# Comparing minibinder variants against a DUF1643 protein

The target is a bacterial DUF1643 domain-containing protein.

Target sequence: MEPWLEADAVMSACGRYRYALRRRWRKGRGDLLVVGLNPSRADARFDDPTLRRCIGFAQRWGFQGLRLANLFAWRARDPAQLLRVHDPIGPDNDHWLQQLADGADLVLAAWGTKGDWLNRAESVRVQLGPWHCLGLSRQGAPLHPLYLPRERQPQLWC

Starting binder sequence: MTLREYLERLRRLRARLRELVKRLNSEEIAKVYRDILRENAEARREAKRGGMSKKDYKKLIRAQNVIFQELKDAVERAEEEERRRAQ

Modelled complex:
Amino acid sequence: MEPWLEADAVMSACGRYRYALRRRWRKGRGDLLVVGLNPSRADARFDDPTLRRCIGFAQRWGFQGLRLANLFAWRARDPAQLLRVHDPIGPDNDHWLQQLADGADLVLAAWGTKGDWLNRAESVRVQLGPWHCLGLSRQGAPLHPLYLPRERQPQLWC
Amino acid sequence: MTLREYLERLRRLRARLRELVKRLNSEEIAKVYRDILRENAEARREAKRGGMSKKDYKKLIRAQNVIFQELKDAVERAEEEERRRAQ
């Protein structure tokens, strides 16, 4: 694994929210922003399988960096926990979503069907853009990256 | 730059791209798509620095989406032609 030029995460003081995760490497130009459902275990020093797949897409598409954000900033392995949490979005998440998108060359939606919980996907969709995705489910939700072929290309999502 | 100026630049770019993609294979068109992604992102950042209204900014995004769709269509046409030639 080559060393990162940049590897960090933005966490809440209590550690329960992760607002941003960033990786940057030597080759390529510009940044990809991926917006998923919610963070799991990845942090400044640890790459989980979803993060590794997103880095792979970013590198294959010619980007120099990856920015990762989520509809809900609450860290949970089981997304069902989001329905039990008082504030699964997080007080700083809309701010970080905007900052990360402003610095990105491509904004990719990848939150799946659970993204419509609390009308959250629609709220974020109208805040940011233009959007791309890796494909759509039958219900019209942007697909999660983990189980897609590495050759998948981004497509415009209006 | 004003929205009007950007839209006129975009119209001219679209005309040039329609002719250019006729000479390119699908992989080359996909590279053009990625280059346009970066150029359009810089235009959005410039528009925000220049104080473009929220209403006009949404129009800028819609115009950018037209060119992305046209390039996507061009890639698909080139891939189809390449498959046909391989038969």

All structures here are computed models of the binder with its target, and the binding outcomes are predicted from them rather than measured.

## R45Y

Problem: Would the R45Y candidate bind the target less well than the starting design?

Solution: Yes, it is predicted to bind less well. An aromatic ring replaces a positive charge on binder helix 2. Neither version docks reliably in the models, so contacts cannot explain the drop. The starting design remains the current lead.

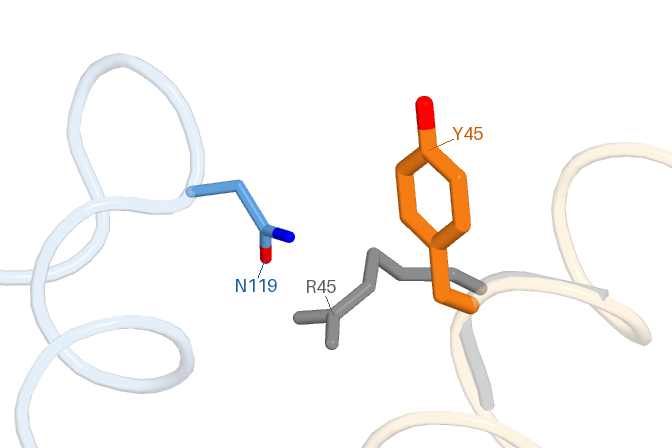
R45Y near target N119, with the old binder laid onto the new pose, the old side chain in gray, the new one in orange and the target residue in blue. Throughout, dashed lines are the polar contacts of just the one model drawn; the discussion ignores those that don't recur across predictions.

## R45Q

Problem: If R45Q were made, would binding suffer?

Solution: Yes, predicted binding suffers. Glutamine is polar but, like tyrosine, uncharged. Both results suggest that arginine's charge is useful here, although the binder's placement is still too uncertain to say why. R45 stays.

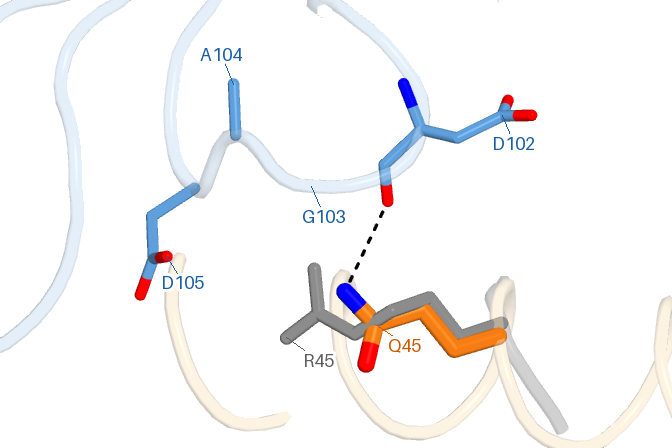
R45Q beside target D102, G103, A104 and D105.

## F68L

Problem: Suppose F68L were present. Would this become a poorer binder?

Solution: No, it is predicted to be a far better one. The binder now takes up a well-defined position, with L68 on helix 3 resting against target L156. A nonaromatic hydrophobic side chain may fit here more easily than a rigid ring. F68L is carried forward.

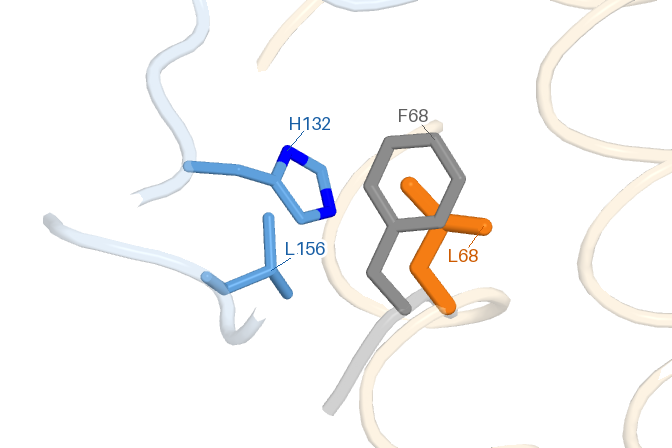
F68L with target H132 and L156.

## L68M

Problem: Would the L68M candidate bind less well than the current lead?

Solution: No, it is expected to bind about as well. Leucine sits against target L156, whereas methionine only grazes it. The site seems to tolerate either nonaromatic hydrophobic side chain, and the lead keeps L68.

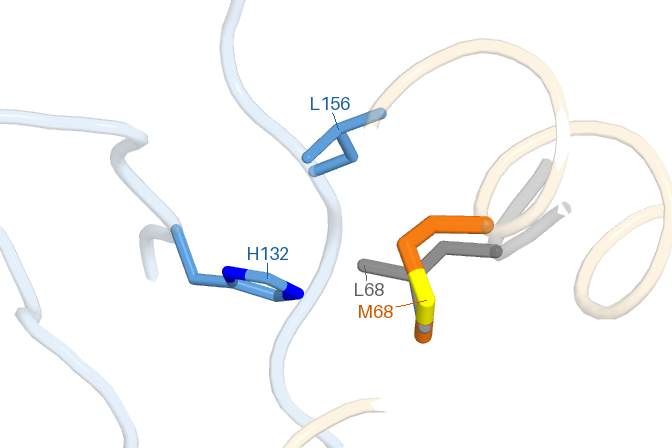
L68M with target H132 and L156.

## K72Q

Problem: If K72Q were made, would binding suffer?

Solution: No, modelled binding actually improves. Lysine on helix 3 only brushes target Q155. Glutamine lies against it and hydrogen-bonds to the backbone of target L156, while binder Q69 also gains contact with L156. A neutral amide probably suits this accessible stretch of backbone. K72Q joins the lead.

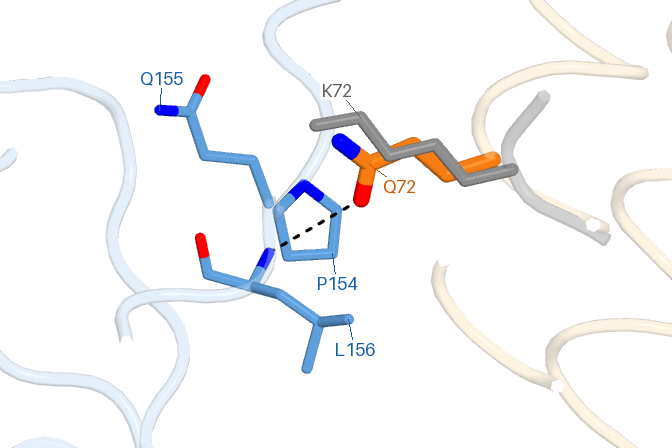
K72Q alongside target P154, Q155 and L156.

## A41K

Problem: Suppose A41K were present. Would this become a poorer binder?

Solution: Yes, a far poorer one in the predictions. Alanine on helix 2 fits against target D105. Lysine contacts target A104 and hydrogen-bonds to the backbone of A101, D102 and A104. However, binder R45 and K48 lose their salt bridges to target D105 and D102, and binder I61 leaves target P130. The long side chain apparently costs its neighbours more than it contributes, so A41 stays.

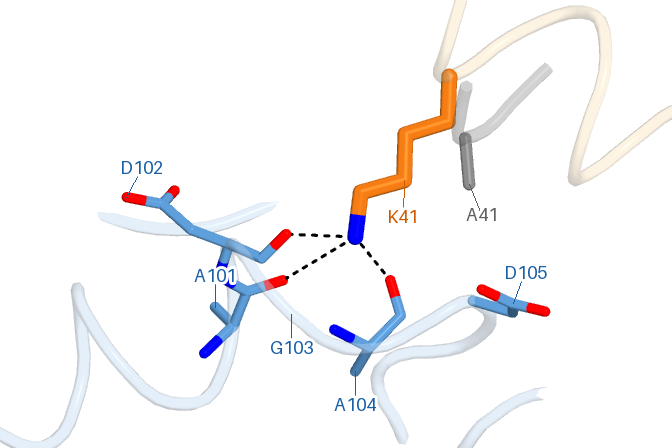
A41K beside target residues A101 through D105.

## Y33W/R44W

Problem: Would the Y33W/R44W candidate bind less well than the current lead?

Solution: Yes, it is predicted to bind far less well. On helix 2 of the lead, Y33 hydrogen-bonds to target H132 and R44 leans on target P130. With both tryptophans, the binder has no reliable placement. Their bulk may be responsible, but neither can be blamed individually. The pair is dropped.

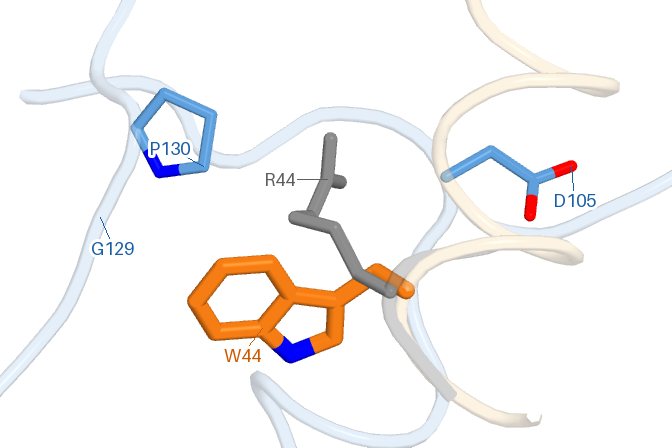
R44W near target D105, G129 and P130, with the variant laid onto the earlier design's pose.

## R38W

Problem: If R38W were made, would binding suffer?

Solution: Yes, computed binding suffers. R38 on helix 2 lies against target R29 and D105, despite sharing R29's positive charge. Tryptophan touches both, but binder R45 loses its hydrogen bond to the target D102 backbone and binder Q69 leaves target L156. Binder Y33 does gain packing against target H132. Arginine's attraction to D105 may offset its repulsion from R29, and R38 is retained.

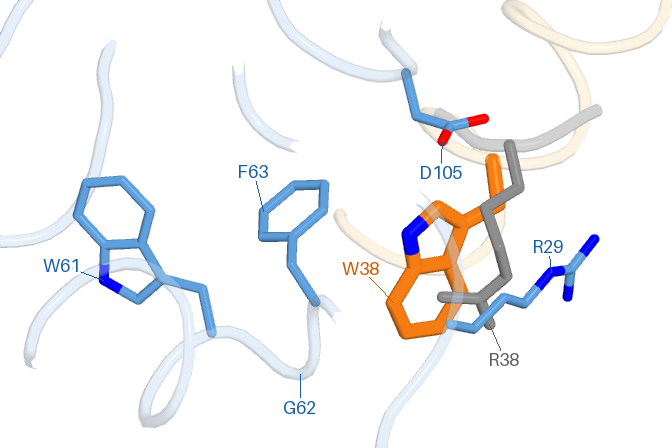
R38W among target R29, W61, F63 and D105.

## R44K

Problem: Suppose R44K were present. Would this become a poorer binder?

Solution: Yes, it is predicted to be far poorer. Arginine rests on target P130, while lysine merely skims target D105, and the binder shifts. Binder A30 and R34 reach target Q153, and binder Y33 settles against target H132. Meanwhile, binder R45 loses its bond to the target D102 backbone and binder Q69 parts from target L156. Since the charge is unchanged, arginine's reach and flat tip probably matter. R44 stays.

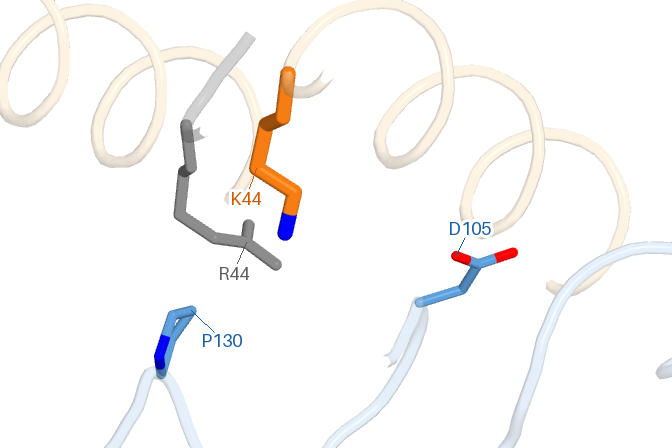
R44K with target D105 and P130.

## T2S

Problem: Would the T2S candidate bind less well than the current lead?

Solution: No, its predicted binding is about the same. Neither residue makes lasting contact with the target from this loop at the binder's N-terminus, which likely explains why losing a methyl group matters little. The lead keeps T2.

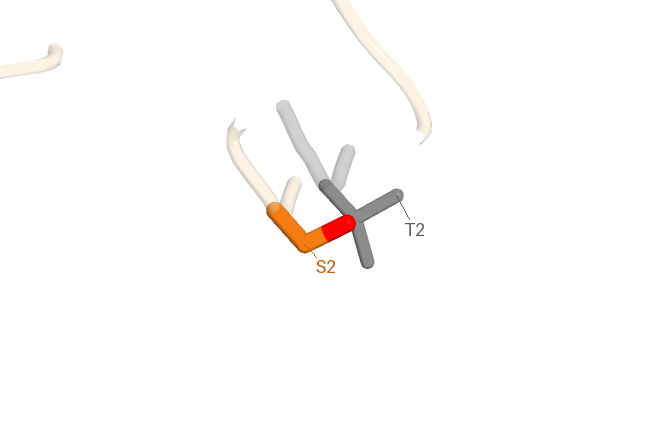
T2S, with no target residue close enough to be drawn.

## R34L

Problem: If R34L were made, would binding suffer?

Solution: No, predicted binding improves. Arginine on helix 2 touches target W61 and hydrogen-bonds to its backbone, while leucine keeps only the packing. Binder Y33 and L37 gain packing against target H132, and L37 also meets target D105. Binder R45 gives up its bond to the target D102 backbone, and binder Q69 its contact with target L156. A compact hydrophobic group beside W61 may let the helix sit more snugly. R34L is carried forward.

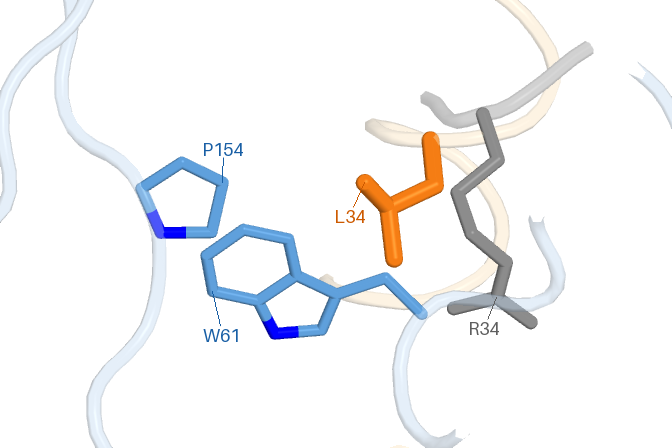
R34L with target W61 and P154.

## R38L/R44M

Problem: Suppose R38L/R44M were present. Would this become a poorer binder?

Solution: Yes, far poorer according to the models. Unlike R38, leucine neither touches target R29 nor hydrogen-bonds to the target W61 backbone, though it keeps F63 and D105 and adds L106. Methionine, like R44, rests on target P130. The binder shifts, gaining contacts with target Q153, P154 and L156, but its Y33 loses target H132 and its L37 loses target D105. Hydrophobic contact seems a poor substitute for these arginines, although their effects cannot be separated. Neither replacement is kept.

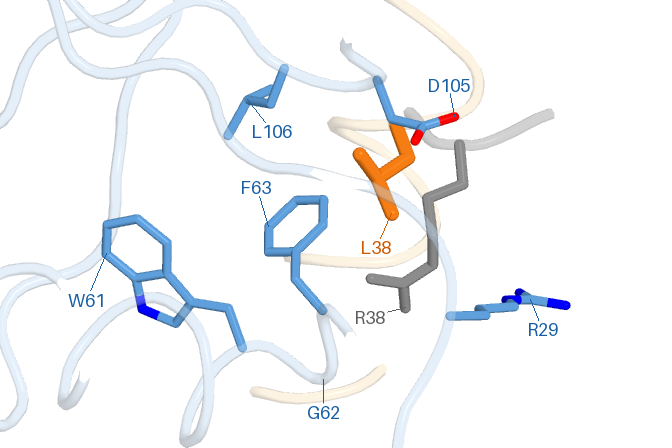
R38L among target R29, W61, F63, D105 and L106.

## A41V/K48E

Problem: Would the A41V/K48E candidate bind less well than the current lead?

Solution: Yes, it is expected to bind far less well. Valine, like alanine, touches target D105, but binder L37 and R38 no longer do. Farther along helix 2, glutamate loses lysine's salt bridge to target D102 and finds no stable partner. Crowding, charge reversal or both could be responsible. The lead is unchanged.

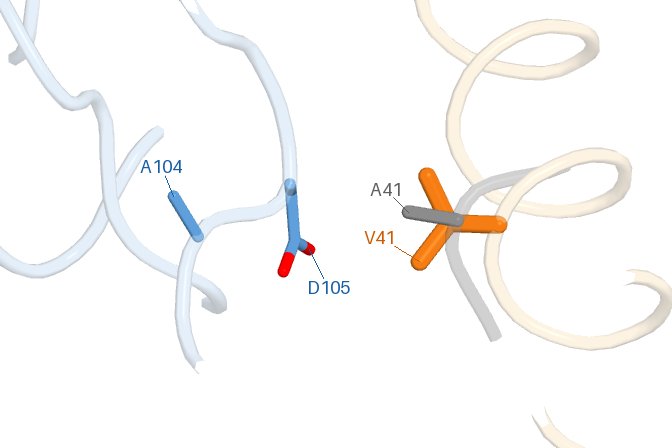
A41V beside target A104 and D105.

## R4E

Problem: If R4E were made, would binding suffer?

Solution: No, predicted binding holds steady. Neither residue on helix 1 engages the target consistently, so the reversed charge is probably too remote to matter. R4 stays.

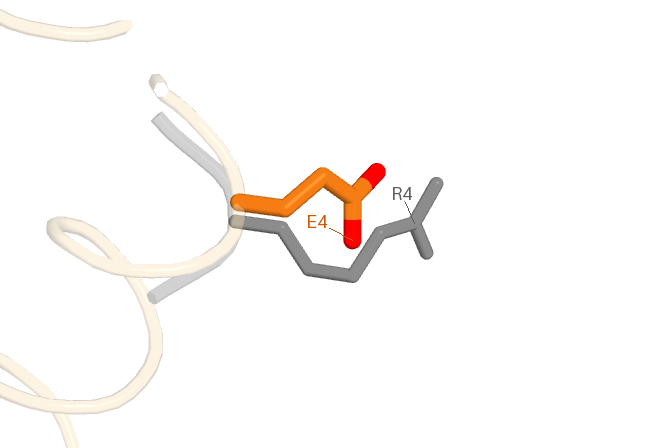
R4E, with no target residue near enough to show.

## L37V/V75R

Problem: Suppose L37V/V75R were present. Would this become a poorer binder?

Solution: No, it is predicted to be a better one. On helix 2, leucine touches target D105, L106 and H132, while the smaller valine keeps only L106. On helix 3, V75 has no lasting partner, whereas arginine reaches target Q153. Binder L34 also gains contact with target F63. A closer fit, a longer reach or both may help, so neither replacement takes sole credit. Both are kept.

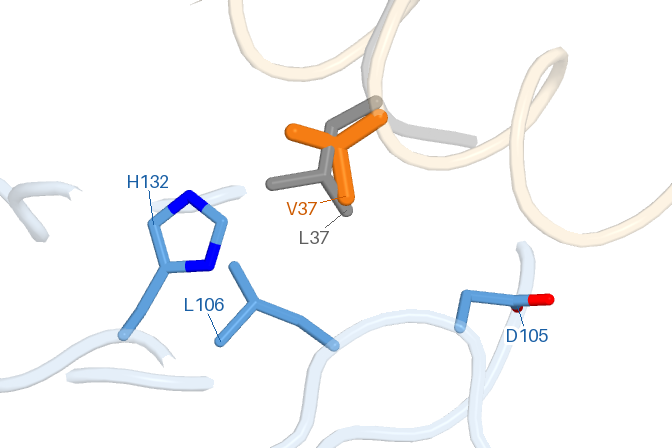
L37V with target D105, L106 and H132.

## What the predictions favor

The best design overall carries R34L/L37V/F68L/K72Q/V75R. It has a confidently modelled interface and is predicted to bind far better than the starting design.

Final sequence: MTLREYLERLRRLRARLRELVKRLNSEEIAKVYLDIVRENAEARREAKRGGMSKKDYKKLIRAQNVILQELQDARERAEEEERRRAQ

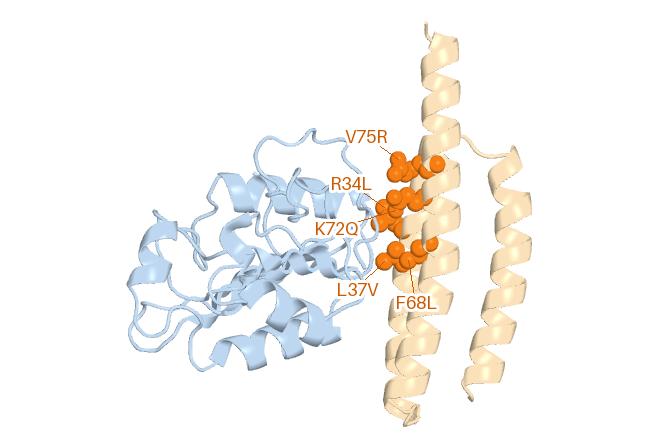
The final complex, with the target in pale blue, the binder in pale orange and side chains that differ from the start as orange spheres.

On binder helix 2, the predictions favor compact nonpolar residues: L34 against target W61 and F63, V37 against L106 (tested only together with R75), and a small A41 against D105. Polar side chains surround them. Binder Y33 hydrogen-bonds to target H132, and binder D35 and R45 form salt bridges with target R29 and D105, respectively. Arginine is also favored at binder position 38, bonding to the target W61 backbone, and at 44, resting on target P130.

On helix 3, the models favor leucine or methionine at position 68, facing target L156, and glutamine at 72, against target Q155. Binder I61, N65 and R75 extend this face to target P130, L156 and Q153, respectively.

The predictions argue against phenylalanine at binder position 68, lysine at 41, and replacing the arginines at 38, 44 or 45, even with lysine in the case of 44. They also disfavor the Y33W/R44W and A41V/K48E pairs. Above all, they favor side chains that fit without dislodging the binder's main contacts around target D105 and P130.